The target was a NUDIX hydrolase from Actinomycetota, or possibly one domain of it. Its site lay mainly on helices near the C-terminus, where a nonpolar patch was bordered by charged side chains, and extended to a neighboring stretch of strand and loop. The binder was a 113-residue nanobody.

Target sequence: MSAPPDAEVQAAGGVVVRWSDDVLELLLCHRPRYDDWSFPKGKLDAGETHADAARREILEETGLDVELGAALPSVYYRDAKGRSKAVRYWVATVSAGTFVPNPEVDEIRWVPPDEALRLLSYIHDRRLVPAAVEVASVTG

Starting nanobody: DVQLVESGGGLVQPGGSLRLSCAASESSLSLYAMAWYRQGPGEQRELVAVISDDGFTYYADSVKGRFTISRDNAKNMVYLLMSNLRPEDTAVYYCNRFGYGPWGQGTQVTVSS

Every structure and outcome here was a computer prediction, not a measurement. Numbering runs sequentially along each chain and follows no antibody scheme. The nanobody residues discussed lie between positions 29 and 102, and the target residues all lie outside that range.

At the start, the nanobody's CDR3 placed Phe98 on the nonpolar patch around Pro113, Leu117 and Val133, while Arg97 formed a salt bridge with Asp114. In CDR2, Phe56 lay against Leu117, Ile123, Arg126 and Arg127, Asp54 paired with Arg126, and Tyr58 rested on Pro130 and hydrogen-bonded to Glu134. CDR1 touched Asp114 and Arg118, and framework Leu47 met Pro130 and Glu134. Each variant was built on, and compared with, the best design up to that point, called the working design.

Think of the first variant, V50I with F56L, as a large predicted downgrade to binding. Both mutations fell in CDR2, where Val50 had rested on the target's Pro130 and Phe56 had spread its ring over Leu117 and its neighbors. No reliable pose emerged. Leucine may have been too small to replace the ring, or isoleucine too bulky beside Pro130.

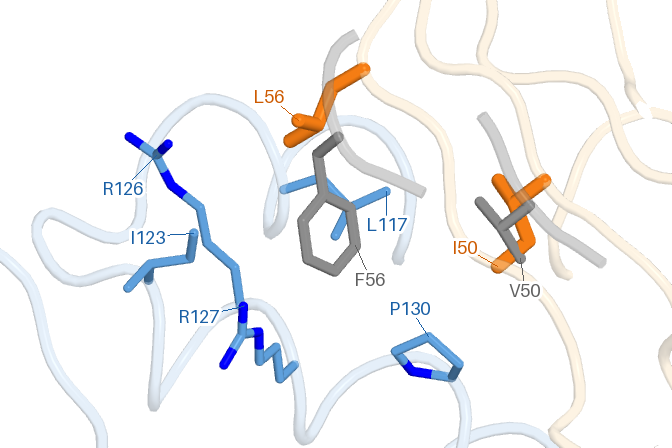
F56L and V50I near Leu117, Arg126, Arg127 and Pro130, with old side chains gray, new ones orange and target residues blue. Throughout, dashed lines are the polar contacts of just the one model drawn; the text follows the consensus of the predictions, so the two can differ.

The L31E and S52W variant's predicted grip on the target was far looser than before. Leu31 in CDR1 had hydrogen-bonded to Arg118 through its backbone, and Ser52 in CDR2 had only grazed Leu117 and Arg126. The variant could not be placed with confidence. A light contact need not mean spare room, and tryptophan may have crowded the helices.

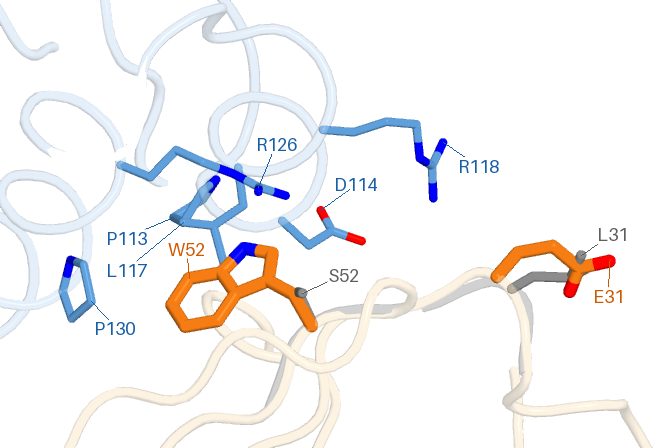
S52W and L31E, laid onto the earlier pose, near Leu117, Arg118 and Arg126.

In the F56T and R97Q variant, the modelled interaction was greatly weakened. Threonine removed the CDR2 ring, glutamine removed the positive charge facing the target's Asp114, and no dependable pose remained. Either loss could have been responsible.

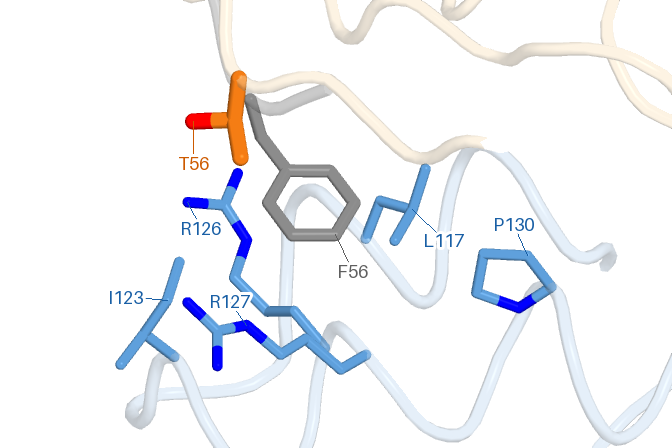
F56T, laid onto the earlier pose, near Leu117, Ile123, Arg126 and Arg127.

Here's what R97N with G99M did to this binder: it sharply lowered predicted affinity. Short, neutral Asn97 kept no steady hold on the target. Met99 lay against Pro112 and Asp114, where glycine had merely brushed Pro113, but this added CDR3 packing apparently could not replace the salt bridge.

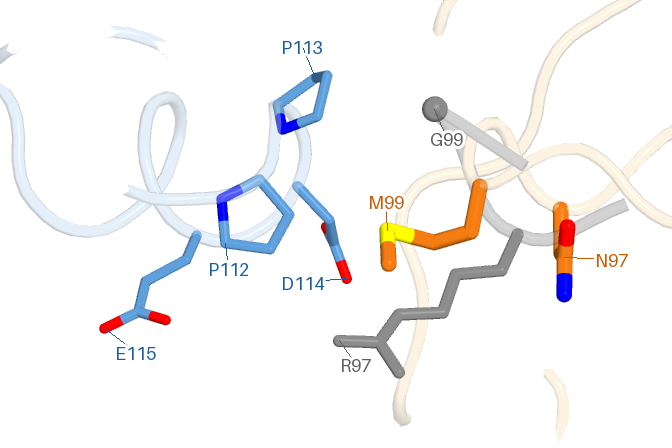
G99M and R97N near Pro112, Pro113 and Asp114.

The pairing of L31N with F98L was a predicted upgrade to binding. Asn31 kept the backbone hydrogen bond to Arg118. Leu98 touched only Pro113 and Val133, whereas phenylalanine had also reached Asp114, Leu117, Val129 and Pro130. Yet new backbone hydrogen bonds appeared, from the nanobody's Ala33 to Asp114, Gly99 to Leu24 and Gly101 to Asp22. The smaller side chain may have let CDR3 settle against the target's strand and loop, though its effect was not separated from that of L31N. Both mutations entered the working design.

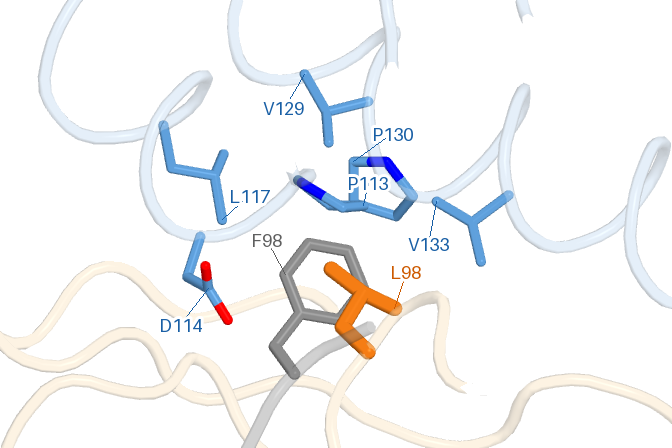
F98L near Pro113, Leu117, Pro130 and Val133.

With F56V and L98F, the computed grip was much looser. Valine took away the ring that lay on the target's Leu117 and Arg126, while phenylalanine returned to the spot by Pro113 and Val133. No convincing pose was found. The starting design had bound in the model with Phe98, so F56V was the likelier cause of that failure.

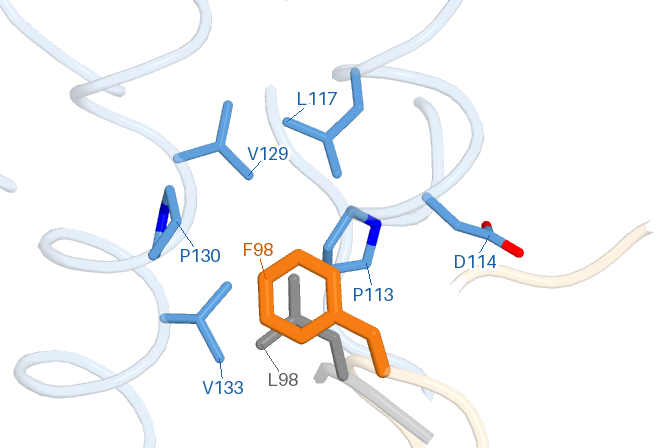
L98F near Pro113, Leu117 and Val133.

In the F56P and Y58G variant, the predicted interaction was severely weakened. Both CDR2 rings were gone, the one against Leu117 and the arginines and the one on Pro130, and the pose became uncertain. Proline and glycine offered little replacement surface and may also have distorted the backbone.

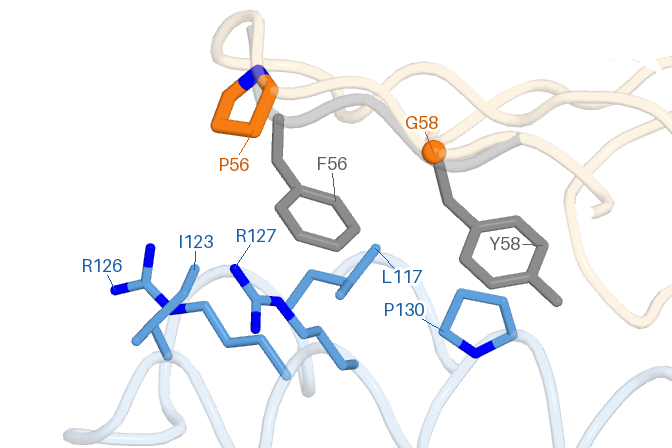
F56P and Y58G, laid onto the earlier pose, near Leu117, Arg126, Arg127 and Pro130.

Combining D53H with R97G cut predicted affinity steeply. In CDR2, His53 still leaned on Arg118 but lacked the salt bridge that aspartate had made. Gly97 lost contact with Asp114, and Ala33's backbone bond to that residue went too. Removing charge pairs on both sides of the interface was the probable cost.

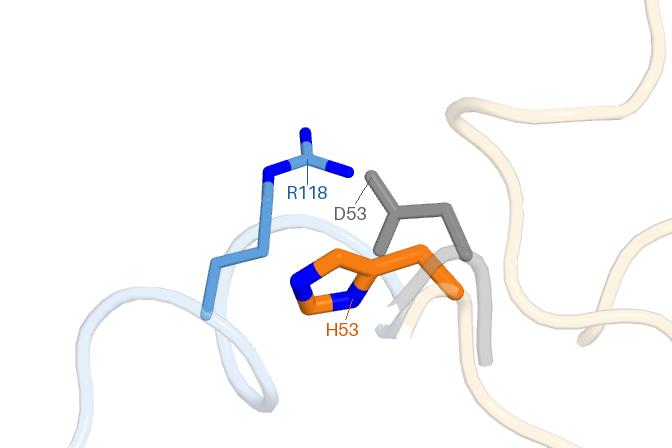
D53H beside Arg118.

L98M with Y100I amounted to a major downgrade in modelled binding. Met98 kept Pro113 and traded Val133 for Leu117 and Pro130, while Ile100 lost the contact tyrosine had made with Asp22. The backbone bonds from Ala33, Gly99 and Gly101 all disappeared, which suggested that the seating of CDR3 mattered more than how many residues position 98 touched.

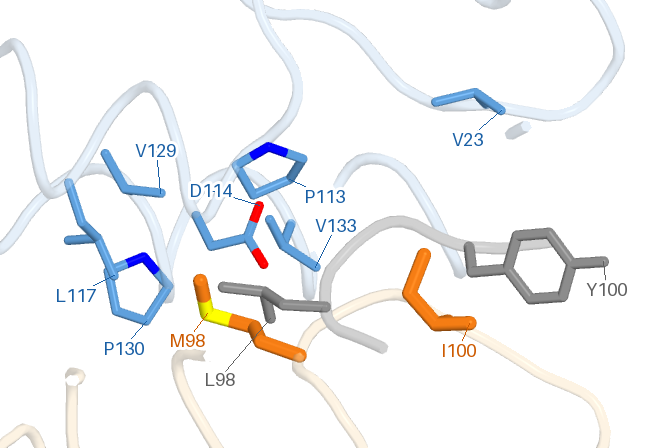
L98M and Y100I near Val23, Pro113, Leu117, Pro130 and Val133.

The A33S and Y100L variant's predicted hold was far looser. Ser33 in CDR1 stayed against Asp114 without the backbone hydrogen bond, and Leu100 only skimmed Trp19 and Asp22. The Gly99 bond to Leu24, the Asp53 salt bridge and Val50's contact with Pro130 were also lost. A branched side chain may have supported CDR3 less well than a flat ring, though the serine could have contributed.

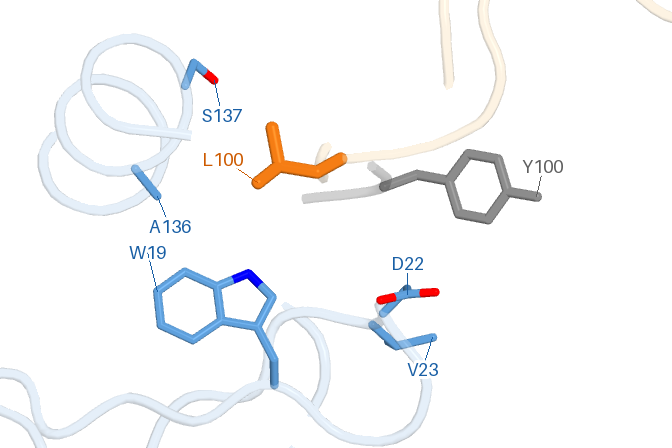
Y100L near Trp19, Asp22 and Val23.

In the L29I and G101L variant, the modelled interaction was strengthened. Position 29 in CDR1 had no steady target contact before or after. Leu101 kept glycine's backbone bond to Asp22 and added packing against Trp19 and Asp22, although the nanobody's Pro102 no longer touched Asp22. Covering the target's tryptophan with a nonpolar side chain was the most plausible gain, but an indirect effect of L29I could not be excluded. Both mutations were carried into the working design, in which Tyr100 now rested on Val23.

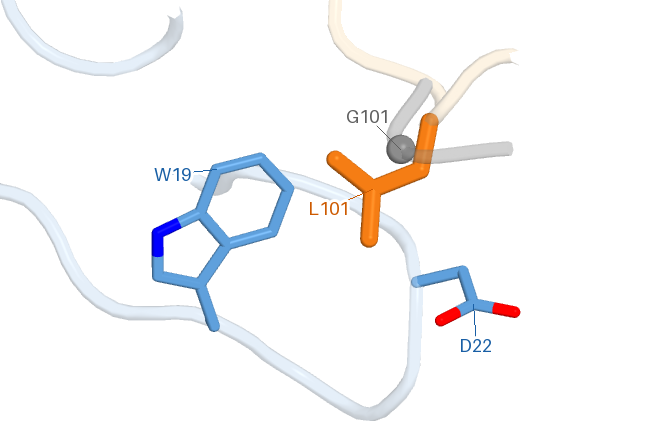
G101L beside Trp19 and Asp22.

Here's what Y58F with L98H did: it lowered predicted affinity drastically. Tyr58 had covered Pro130, Ala131 and Glu134 and hydrogen-bonded to the glutamate, which phenylalanine could not do. Histidine brought a polar ring to the nonpolar spot by Pro113 and Val133, probably a poor match. No trustworthy pose remained to show which mattered more.

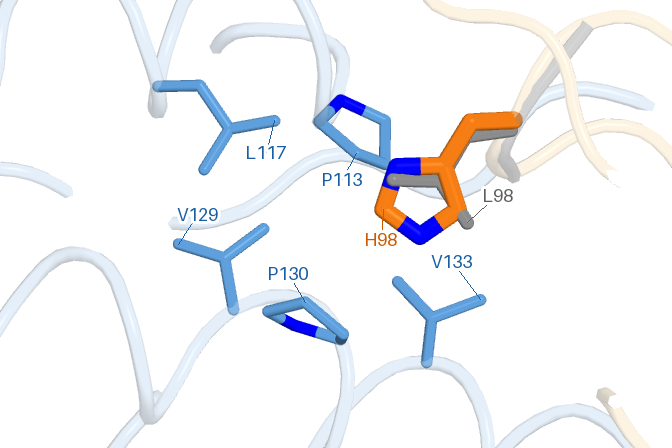
L98H near Pro113, Leu117 and Val133.

Think of R97Q with Y100L as a steep downgrade in predicted binding. Gln97 still reached Asp114, but with a neutral hydrogen bond in place of the salt bridge, and Leu100 stayed on Val23. Tyr58 slipped off Ala131, and the nanobody's framework Glu46 came close to the like-charged Glu134 of the target. Keeping the same partners seemed insufficient once the charge and the ring were gone.

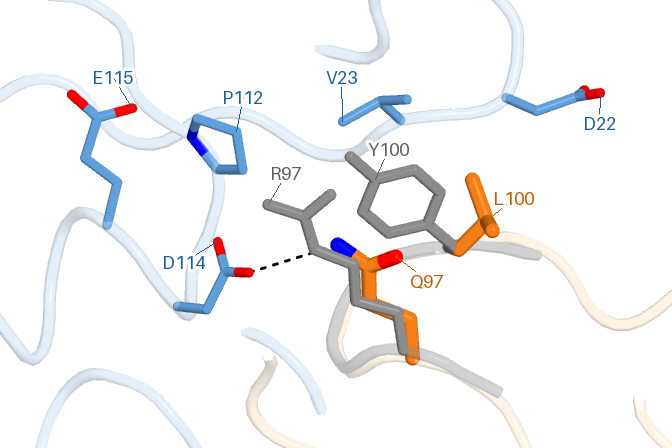
Y100L and R97Q near Val23, Pro112 and Asp114.

The D54G and L98P variant's modelled grip was much looser. Gly54 gave up the salt bridge to Arg126, while Pro98 retained leucine's contacts with Pro113 and Val133. Phe56 gained Ile123 and Tyr100 gained Pro112, but Tyr58 lost Ala131 and its bond to Glu134, and Glu46 again neared that glutamate. The missing charge pair or a stiffened CDR3 could have unsettled the fit.

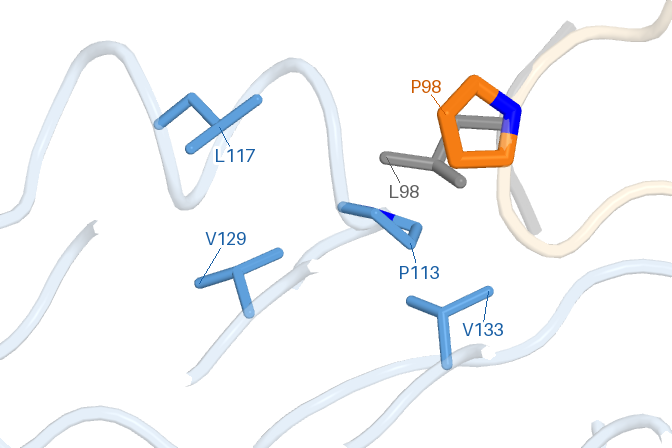
L98P near Pro113, Leu117 and Val133.

With Y100G and L101F, the predicted interaction was greatly weakened. Gly100 lost Val23, and Phe101 packed on Trp19 and Asp22 without the backbone bond to Asp22. Farther away, Phe56 traded Pro130 for Ile123, Tyr58 lost Ala131 and its hydrogen bond, and Glu46 approached Glu134, even as Leu47 gained a backbone bond to it. The changes in CDR3 appeared to spread across the whole interface.

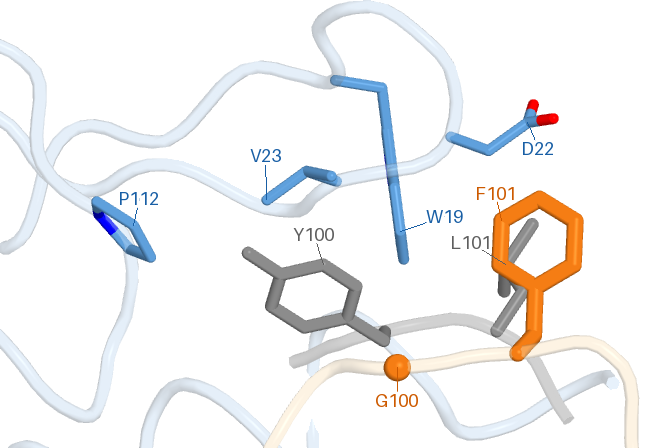
L101F and Y100G near Trp19, Asp22 and Val23.

V50I with G99R brought predicted affinity down sharply. Ile50 packed more fully on Pro130 than valine had, and Arg99 hydrogen-bonded to Ser137, but the backbone bond to Leu24 was gone. The pose shifted, taking Leu98 off Val133, Tyr58 off Ala131, and Phe56 from Pro130 toward Ile123. Either larger side chain may have pushed the nanobody out of position.

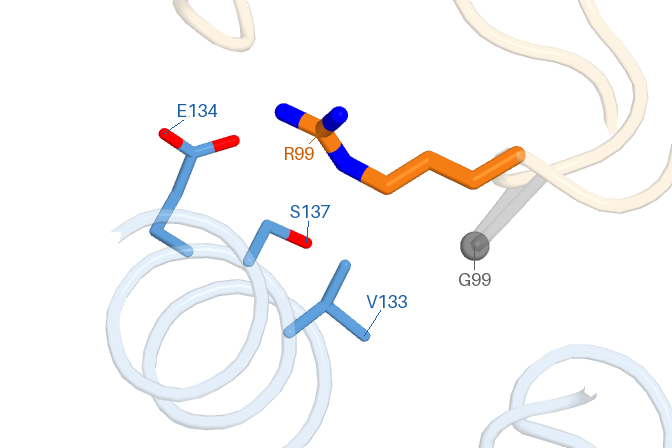
G99R near Val133, Glu134 and Ser137, with the old binder laid onto the new pose.

Y58F with G99S was a large downgrade to computed binding. Phe58 kept only Pro130, losing Ala131 and Glu134. Ser99 touched Leu24 and Pro113 but did not make glycine's backbone bond to Leu24. Even a small side chain may have hindered the close approach to the target's strand, although the reduced contact at position 58 was an equally possible cause.

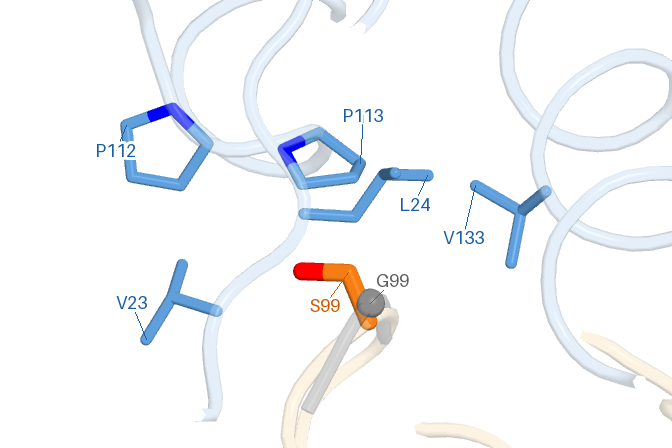
G99S near Val23, Leu24 and Pro113.

The Y58W and Y100F variant's predicted grip was about as tight as before. Trp58 packed on Pro130 and Glu134 without the hydrogen bond or the Ala131 contact, and Phe100 held Val23 while adding Pro112. Neither tyrosine hydroxyl therefore seemed essential when a suitable ring remained, though a gain at one position could have masked a loss at the other. The working design was left unchanged.

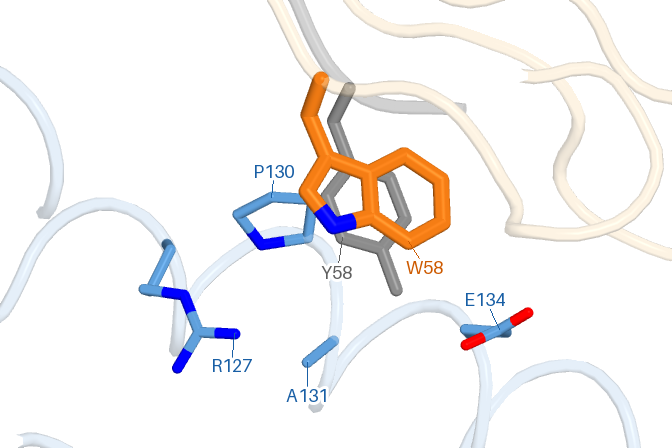
Y58W near Pro130, Ala131 and Glu134.

The best design overall carried L29I, L31N, F98L and G101L. It was predicted to bind far better than the starting nanobody, and its interface was modelled with confidence.

Final nanobody: DVQLVESGGGLVQPGGSLRLSCAASESSISNYAMAWYRQGPGEQRELVAVISDDGFTYYADSVKGRFTISRDNAKNMVYLLMSNLRPEDTAVYYCNRLGYLPWGQGTQVTVSS

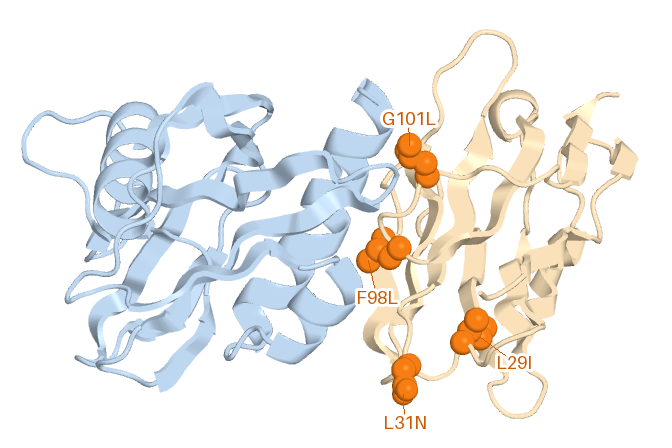
The final complex, with the target pale blue, the binder pale orange and side chains that differ from the start as orange spheres.

Because mutations came in pairs, the preferences at single positions remained inferences. On the target's helices, the predictions favored a compact nonpolar leucine at binder position 98 against Pro113 and Val133, phenylalanine at 56 across Leu117, Arg126, Arg127 and Pro130, and tyrosine or tryptophan at 58 over Pro130 and Glu134. Around that core they favored complementary charges: the binder's Arg97 for Asp114, Asp53 for Arg118 and Asp54 for Arg126. Backbone bonds from Asn31 and Ala33 completed the contact with the helices.

Along the target's strand and loop, the predictions favored glycine at binder position 99 for a backbone bond to Leu24, an aromatic ring at 100 against Val23, and leucine at 101 to cover Trp19 while bonding to Asp22 through its backbone. They disfavored variants that shrank Phe56, neutralized a salt bridge, added bulk at 50, 52 or 99, or removed the ring at 100. Extra side-chain contacts did not make up for lost charge pairs or backbone bonds.